# Fitting an antibody to a site on methionine–tRNA ligase

A surface that mixes charged and greasy side chains poses a double problem: a binder must cover the hydrophobic groups without stranding the charges away from water or a partner. Such a site on a bacterial methionine–tRNA ligase was the target for an antibody Fv. All structures here were modeled, and every verdict on binding was a prediction drawn from those models, not a measurement.

Target sequence: MATIDDFHKIEMKVGTIISTEEIEGSDKLLKLKVDFGEESPRQVLSGIKNKVSTEALVGKQFPFVTNLEPRKMMGLESQAMILGAGDGEVFALFNPTNEVPSGTKLK

Starting design: VH: QITLKESGPTLVKPTQTLTLTCTFSGFSFTGSLVAFSWIRQPPGKALEWLALILSDGIKHNNPSLKSRLTVTKDTSKNQVVLTMTNMDPVDTATYYCARATIDTGYTYWGQGTLVTVSS VL: DIQMTQSPSSLSTSVGDRVTITCRASQGIYDVLAWYQQKPGKAPKLLIYEASSLASGVASRFSGSGSGTDFTFTISSLQPEDVATYFCQQLYDVPLTFGQGTKLEIK

Backbone model:
């Protein structure tokens, strides 16, 4: 059973996706640049390539976990994790009901 | 059809600088993130990763050889170049160039070129 | 640096036998691991990526499993053409280290 202290260890923020880039030969990964209202955008590597159109991503806001240890692939860091819902064939991302400043915390 | 081919000297004297060129075809540096690496294998021994360069220009060298290695790319010639200074007989190996997608392994390899370091 | 400890260093067995080779990472690498086959005088050939995904054109008798630090490569029924040296490689962080290799022979 998770406690409220466990929940407080996780930081979630609204990020605005600035751009996407495909990774050649990968069926799964997109490289995202995500604005969290910080000095510079974060790089995010996410396995959503064939699950969501790029038109649904660029310029849009989504919830991210922002305080995990960066995951690496060939030394490239993924500096946040986009929240998604699904079990394979059914997949969805989440948008705020209203636009908020990039970096707005989720509670 | 993706191909990679190593070229350069096969015999080098100790202390000389080795320059190897990997020439590739069948894909473009634009629009996608792809990784090239130099990997060597001394005769009868394990593979050793030396360096990588990403299509966007990010570079990493094996820290055990960091000061000796330089990797560069020439997008106009479809080439990736390895320069390795102060060669020693222990550097005798087959040198491969290889290409990977970030989330997979090295799917495309050159044939390799044996470089012998001997006086 | 992440060390990859591969075992056994050599293995001699019969056609039709099940072959198991293991690889242990000195720290967690998630599933960011590949397995290669190398025949004498040839470049390595990718067999398995992401610990368990079969590379294109690779026979289904080859498989991989594991995550974190402990990984297993399996040949379900050894064939004569499988005589080779097998290597694991972590692709999580630079330097992208290989295991020492396992030389597989037929009795």
């Amino acid at each position: 059973m998770a406690t409220i202290d466990d929940f407080h260890k996780i930081e979630m923020k609204v990020g605005t996706i600035i751009s996407t880039e495909e990774i050649e030969g990968s069926d799964k990964l997109l490289k995202l640049k995500v604005d969290f209202g910080e000095e510079s955008p974060r790089q995010v590597l996410s396995g959503i390539k064939n699950k969501v159109s790029t038109e649904a991503l660029v310029g849009k806001q989504f919830p991210f976990v922002t305080n995990l240890e960066p995951r690496k692939m060939m030394g490239l860091e993924s500096q946040a994790m986009i929240l998604g819902a699904g079990d394979g064939e059914v997949f969805a991302l989440f948008n705020p009901t209203n636009e908020v400043p990039s970096g707005t915390k989720l509670k | 059809q993706i191909t990679l081919k190593e070229s350069g000297p096969t015999l080098v004297k100790p202390t000389q600088t080795l320059t190897l060129t990997c020439t590739f075809s069948g894909f473009s540096f634009t629009g996608s993130l792809v990784a090239f690496s130099w990997i060597r294998q001394p005769p009868g021994k394990a593979l050793e990763w030396l360096a990588l360069i990403l299509s966007d220009g990010i570079k990493h060298n094996n820290p055990s050889l960091k000061s000796r290695l330089t990797v560069t790319k020439d997008t106009s010639k479809n080439q990736v170049v390895l320069t390795m200074t102060n060669m020693d007989p222990v550097d005798t190996a087959t040198y491969y160039c290889a290409r990977a997608t970030i989330d997979t392994g090295y799917t495309y390899w050159g044939q390799g070129t044996l470089v012998t370091v001997s006086s | 640096d992440i060390q990859m400890t591969q075992s056994p260093s050599s293995l001699s067995t019969s056609v039709g036998d099940r072959v198991t080779i293991t690889c242990r990472a000195s720290q967690g690498i998630y599933d960011v691991l590949a397995w290669y086959q190398q025949k004498p005088g040839k470049a390595p050939k990718l067999l398995i990526y992401e610990a368990s995904s079969l590379a294109s054109g690779v026979a289904s008798r080859f498989s991989g499993s594991g995550s974190g630090t402990d990984f297993t490569f399996t040949i379900s029924s050894l064939q004569p053409e499988d005589v080779a040296t097998y290597f694991c490689q972590q692709l999580y962080d630079v330097p992208l280290t290989f295991g020492q290799g396992t030389k597989l022979e037929i009795k």

Residues are numbered sequentially along each chain. In the starting model, the heavy chain met the target stretch around Glu24, while both antibody chains approached the target loop bearing Met74.

## Candidate 1: heavy-chain I102Y

Heavy-chain Ile102 lay against target Ile23, Met73 and Leu76. Its replacement by tyrosine was predicted to be damaging, and the starting design was kept. No reliable binding arrangement emerged, perhaps because a rigid, hydroxyl-tipped ring fitted poorly among these nonpolar side chains.

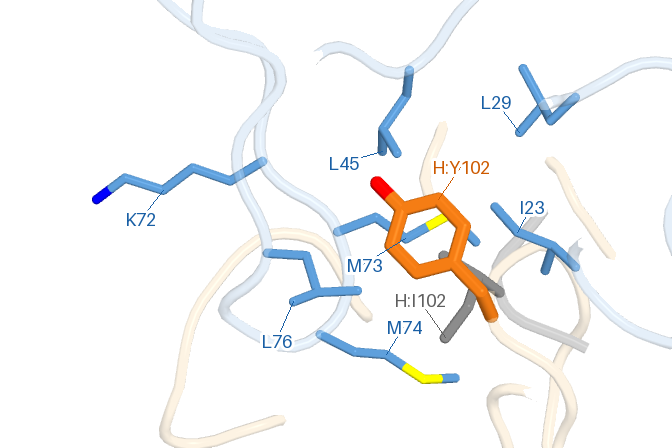
Heavy-chain I102Y, with the old side chain gray, the new one orange, and target residues including Ile23, Met73 and Leu76 blue. Each close-up shows one of several predicted models, with close polar atoms joined by dashes; the text counts only contacts that most of the models share.

## Candidate 2: heavy-chain G31K

Heavy-chain Gly31 only grazed target Glu21 and Glu22. Lysine was predicted to be tolerated, without benefit, and was not adopted. It found no lasting partner despite the nearby acids, probably remaining in solvent. Elsewhere, light-chain Leu91 gained packing against target Met74, while heavy-chain Thr101 lost its hydrogen bond to target Glu24 and its contact with Ser26.

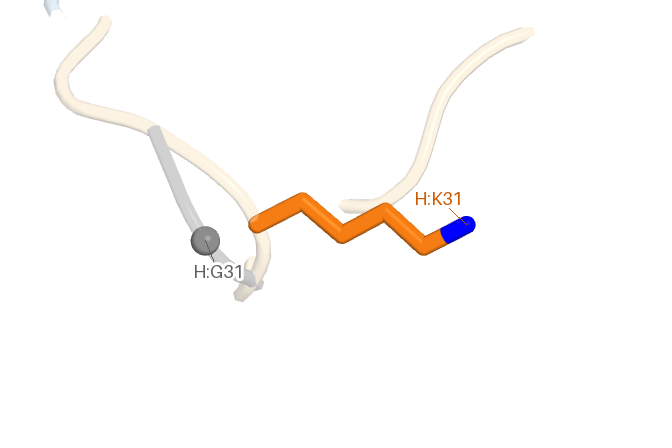
Heavy-chain G31K, with no target residue near enough to draw.

## Candidate 3: heavy-chain L33M

Heavy-chain Leu33 lightly brushed target residues Glu21 through Glu24, plus Lys31 and Leu76. The prediction for methionine was damaging, so leucine stayed. The complex could not be modeled with confidence; the branched shape of leucine may have supported its loop better than a flexible chain could.

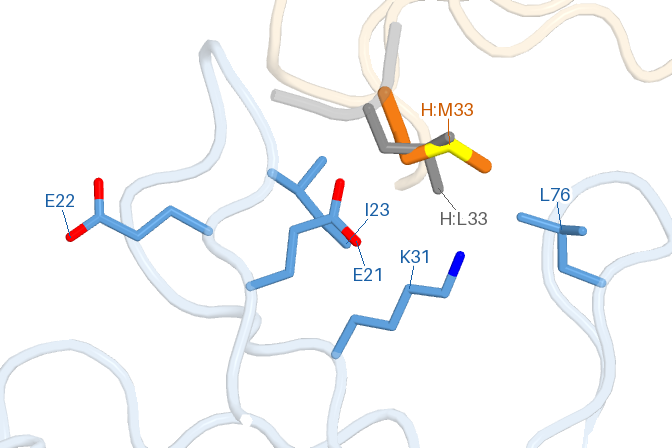
Heavy-chain L33M beside target Glu21, Glu22, Ile23, Lys31 and Leu76.

## Candidate 4: heavy-chain G31R

Arginine replaced heavy-chain Gly31, at the fringe of target Glu21 and Glu22. Predicted binding was essentially unchanged, and glycine was retained. Like lysine, arginine made no persistent contact, suggesting that mere proximity to acids was insufficient for a salt bridge.

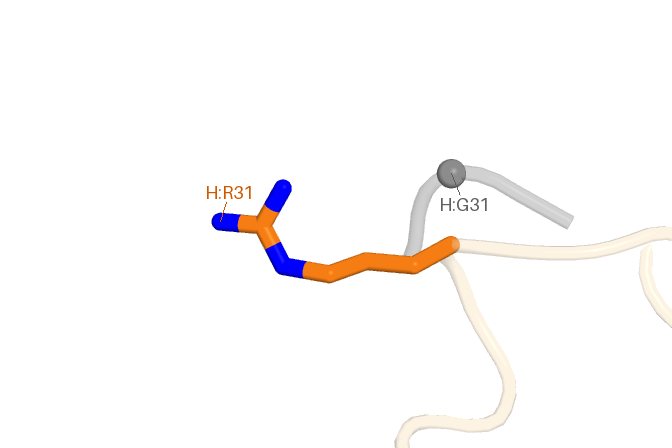
Heavy-chain G31R, with no target residue within drawing range.

## Candidate 5: heavy-chain S28A + D56I + light-chain D93E

Heavy-chain Ser28 scarcely reached target Glu24, whereas heavy-chain Asp56 and light-chain Asp93 formed salt bridges with target Lys31 and Lys72, respectively. Together the substitutions were predicted to be severely damaging and were discarded. No dependable pose remained. Removing the carboxylate facing target Lys31 was a plausible cause, but its effect was not isolated.

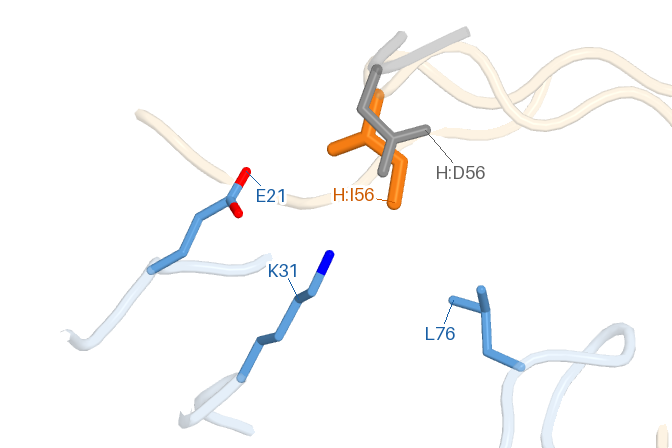
Heavy-chain D56I, laid onto the earlier design's pose, near target Glu21, Lys31 and Leu76.

## Candidate 6: light-chain Y92Q

Light-chain Tyr92 rested on target Arg71 and Lys72, and its backbone hydrogen-bonded to those of Met74 and Gly75. Glutamine was tolerated in the prediction but offered no advantage, so tyrosine remained. Only the packing against target Lys72 persisted at this position, implying that the aromatic ring was dispensable.

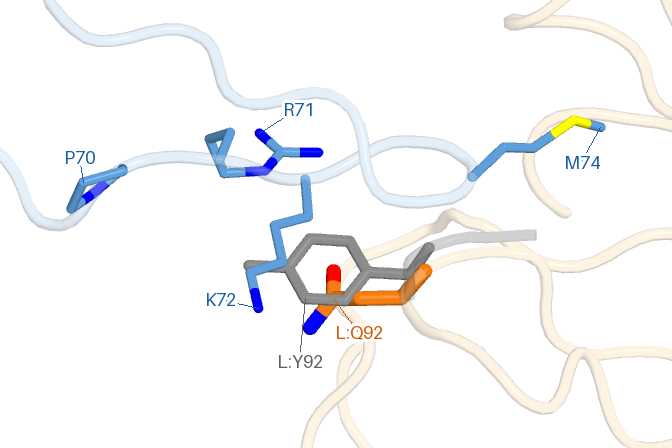
Light-chain Y92Q with target Pro70, Arg71, Lys72 and Met74.

## Candidate 7: heavy-chain A35V

Heavy-chain Ala35 made only glancing contact with target Met74. Valine was predicted to be advantageous, giving a new best design so far. It packed against that methionine, its added methyl groups probably filling spare space. Light-chain Leu91 also gained packing there as heavy-chain Tyr106 lost it, and heavy-chain Leu33 acquired a backbone hydrogen bond with target Glu22.

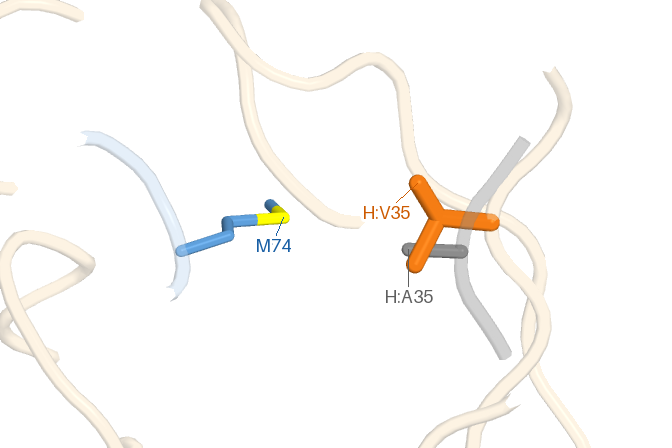
Heavy-chain A35V next to target Met74.

## Candidate 8: heavy-chain T101L

Heavy-chain Thr101 hydrogen-bonded to the backbone of target Glu24 and touched Gly25 and Ser26. Leucine, predicted to be damaging, was rejected. It kept only the Gly25 contact, and heavy-chain Leu33 lost its backbone bonds to target Glu22 and Glu24. The small, polar threonine apparently helped align neighboring contacts too.

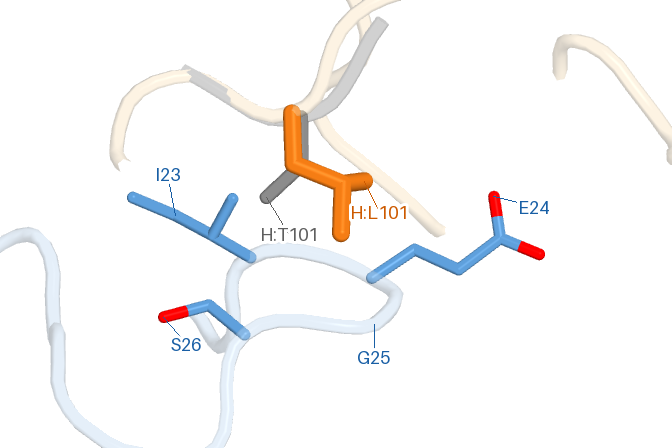
Heavy-chain T101L along target Ile23, Glu24, Gly25 and Ser26.

## Candidate 9: heavy-chain I102P + T107G + light-chain V32S

Heavy-chain Ile102 now contacted target Ile23, Met73, Met74 and Leu76. Heavy-chain Thr107 had no stable target partner, and light-chain Val32 skimmed target Lys72. The combination was predicted to be neutral and was not carried forward. Proline met target Ile23, Leu29 and Met73, while the glycine and serine held no contacts. Heavy-chain Tyr106 returned to target Met74, possibly offsetting lost packing.

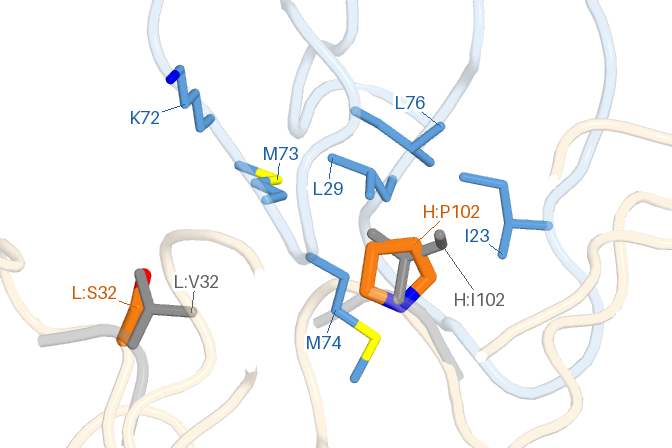
Heavy-chain I102P + light-chain V32S with target residues including Ile23, Leu29, Lys72 and Met73.

## Candidate 10: heavy-chain R99Y + I102F + D103I

Heavy-chain Arg99 formed a salt bridge with target Glu24, and heavy-chain Ile102 occupied the hydrophobic patch. Its neighbor Asp103 hydrogen-bonded to target Ser26 and leaned on Leu29. Changing all three was predicted to be highly damaging, and the set was dropped. The model yielded no convincing complex. Lost polar interactions, crowding by phenylalanine, or both could have been responsible.

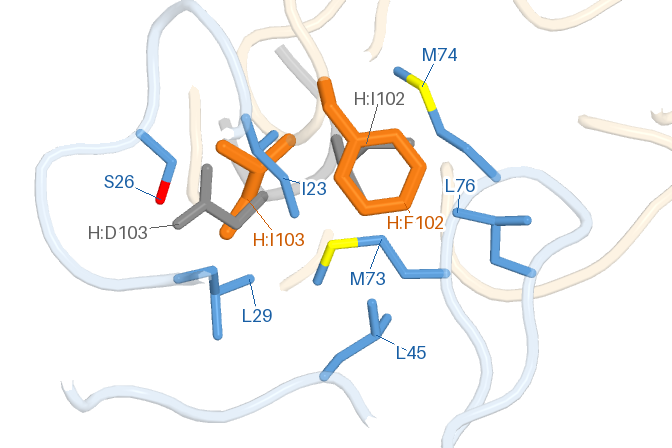
Heavy-chain I102F + D103I among target residues including Ile23, Ser26, Leu29 and Met73.

## Candidate 11: heavy-chain S32T + light-chain L91N + V94Y

Heavy-chain Ser32 touched and hydrogen-bonded to target Glu24. Light-chain Leu91 held target Met74 through packing and a backbone bond, while light-chain Val94 grazed target Met74 and Gly75. This candidate was predicted to be damaging and was set aside.

Threonine and asparagine preserved their predecessors' contacts, and tyrosine covered target Met74 and Gly75, bonding to the Met74 backbone. Packing also grew elsewhere. However, heavy-chain Leu33 lost its backbone bonds and heavy-chain Asp56 its salt bridge, losses that may have outweighed the gains.

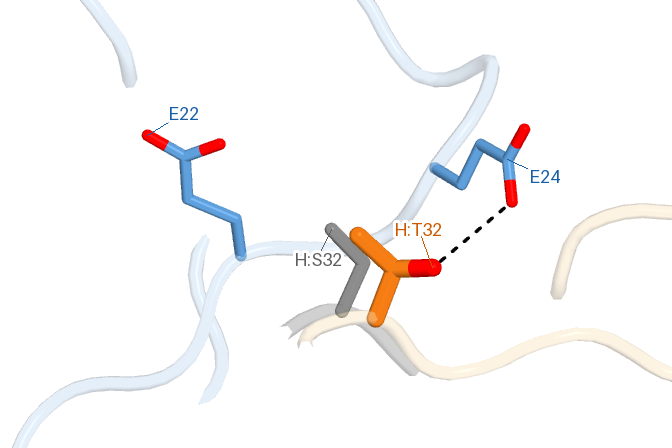
Heavy-chain S32T near target Glu22 and Glu24.

## Candidate 12: heavy-chain T104I

Heavy-chain Thr104 had no consistent contact with the target. Isoleucine was advantageous in the prediction and joined heavy-chain Val35 in the best design so far. It merely brushed target Gly25, and heavy-chain Ile102 lost contact with target Met74, so the contacts did not explain the improvement.

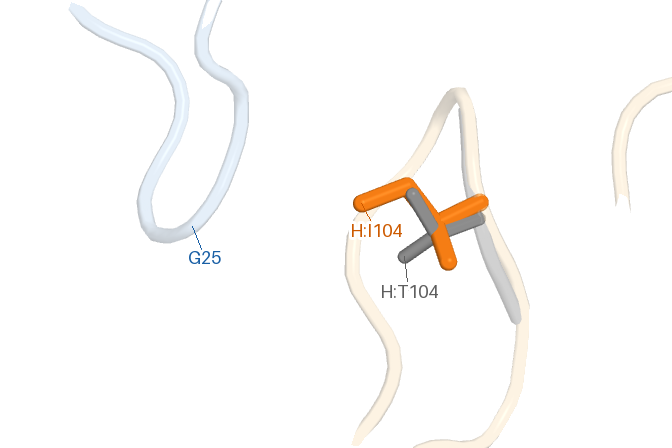
Heavy-chain T104I beside target Gly25.

## Candidate 13: heavy-chain V34I + H60K + I102L

Heavy-chain Val34 lay against target Glu24, heavy-chain His60 lacked a steady partner, and heavy-chain Ile102 touched target Ile23, Met73 and Leu76. The trio was predicted to be advantageous and was carried forward.

Leucine kept the old hydrophobic contacts and added target Leu45 and Met74. The new isoleucine stayed on target Glu24, the lysine just reached target Gly75, and heavy-chain Leu33 gained packing against target Glu21. Branching farther from the backbone may have suited leucine to the patch, although no single substitution could be credited.

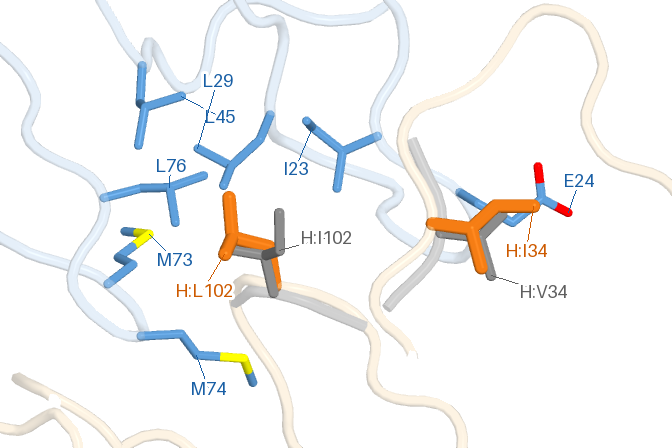
Heavy-chain I102L + V34I with target residues including Ile23, Glu24, Leu45 and Met74.

## Candidate 14: heavy-chain S32N + A100L + I104L

Heavy-chain Ser32 hydrogen-bonded to target Glu24, heavy-chain Ala100 abutted target Met74, and heavy-chain Ile104 skimmed target Gly25. A severely damaging effect was predicted, and none of the substitutions was kept. The antibody could not be placed reliably. Leucine in place of alanine may have overcrowded the space around the methionine, though the other changes could also have contributed.

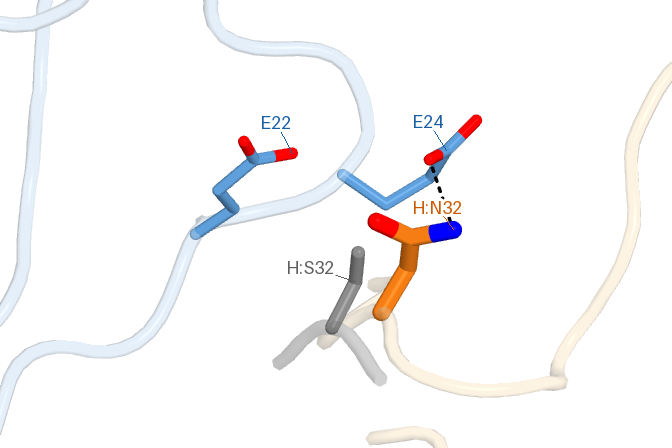
Heavy-chain S32N with target Glu22 and Glu24.

## Candidate 15: heavy-chain L102P

Heavy-chain Leu102 spanned target Ile23, Leu45, Met73, Met74 and Leu76. Proline was predicted to be damaging, so leucine stayed. Only the Ile23 contact survived, probably because the compact ring lacked reach. Proline's earlier neutral result had been against isoleucine, with other substitutions alongside.

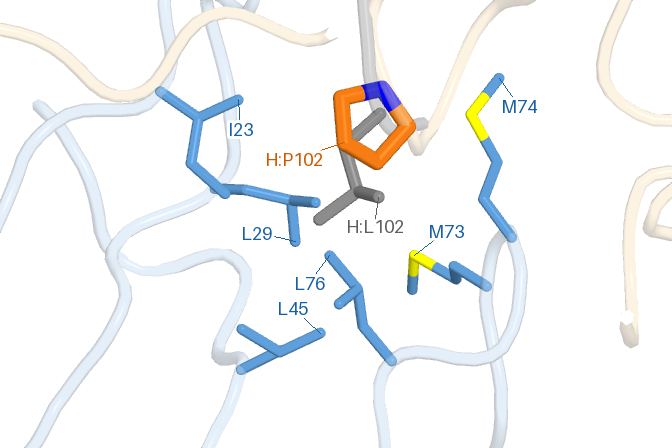
Heavy-chain L102P amid target Ile23, Leu29, Leu45, Met73, Met74 and Leu76.

## Candidate 16: heavy-chain T101L

In the updated background, heavy-chain Thr101 still bonded to the backbone of target Glu24 and touched Gly25 and Ser26. This time leucine was predicted to be severely damaging, and it was again rejected. It contacted only target Gly25; heavy-chain Ser32 let go of target Glu24, and heavy-chain Leu33 lost its bond to target Glu22. The repeated pattern suggested that threonine anchored a wider hydrogen-bond network.

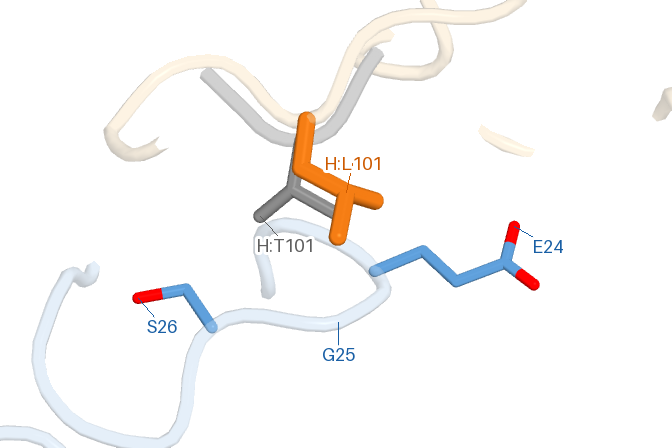
Heavy-chain T101L beside target Glu24, Gly25 and Ser26.

## What the target asked of a binder

Candidate 13 was the best design overall, carrying heavy-chain V34I + A35V + H60K + I102L + T104I and an unchanged light chain. It was predicted to bind far better than the starting design, with a confidently modeled interface.

Final design: VH: QITLKESGPTLVKPTQTLTLTCTFSGFSFTGSLIVFSWIRQPPGKALEWLALILSDGIKKNNPSLKSRLTVTKDTSKNQVVLTMTNMDPVDTATYYCARATLDIGYTYWGQGTLVTVSS VL: DIQMTQSPSSLSTSVGDRVTITCRASQGIYDVLAWYQQKPGKAPKLLIYEASSLASGVASRFSGSGSGTDFTFTISSLQPEDVATYFCQQLYDVPLTFGQGTKLEIK

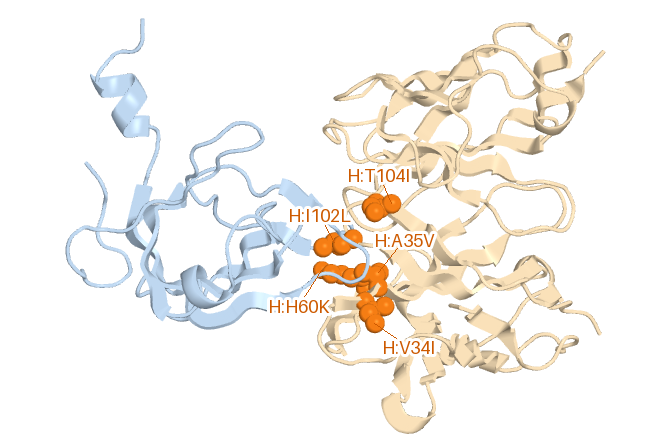
The whole final complex, with the target pale blue, the binder pale orange, and side chains that differ from the start as orange spheres.

On the hydrophobic patch, the predictions favored aliphatic side chains of fitting size: valine at heavy-chain 35 against target Met74 and, as part of a combined change, leucine at heavy-chain 102. Heavy-chain Ala100 and light-chain Leu91 and Leu96 also surrounded that methionine. Isoleucine was favored at heavy-chain 104 for unclear reasons.

Along the polar edge, they favored keeping small hydrogen-bonding residues, most clearly heavy-chain Thr101, alongside heavy-chain Ser32 and Asp103. Heavy-chain Leu33 paired its backbone with the target's. Heavy-chain Asp56 and light-chain Glu50 and Asp93 supplied acids for target Lys31, Lys28 and Lys72, respectively, although none was tested alone.

Positive charge at heavy-chain 31 brought no predicted gain. The predictions argued against methionine at heavy-chain 33, leucine at 101, and aromatic rings or a leucine-to-proline exchange at 102. Overall, they favored closer hydrophobic packing that left the polar network intact.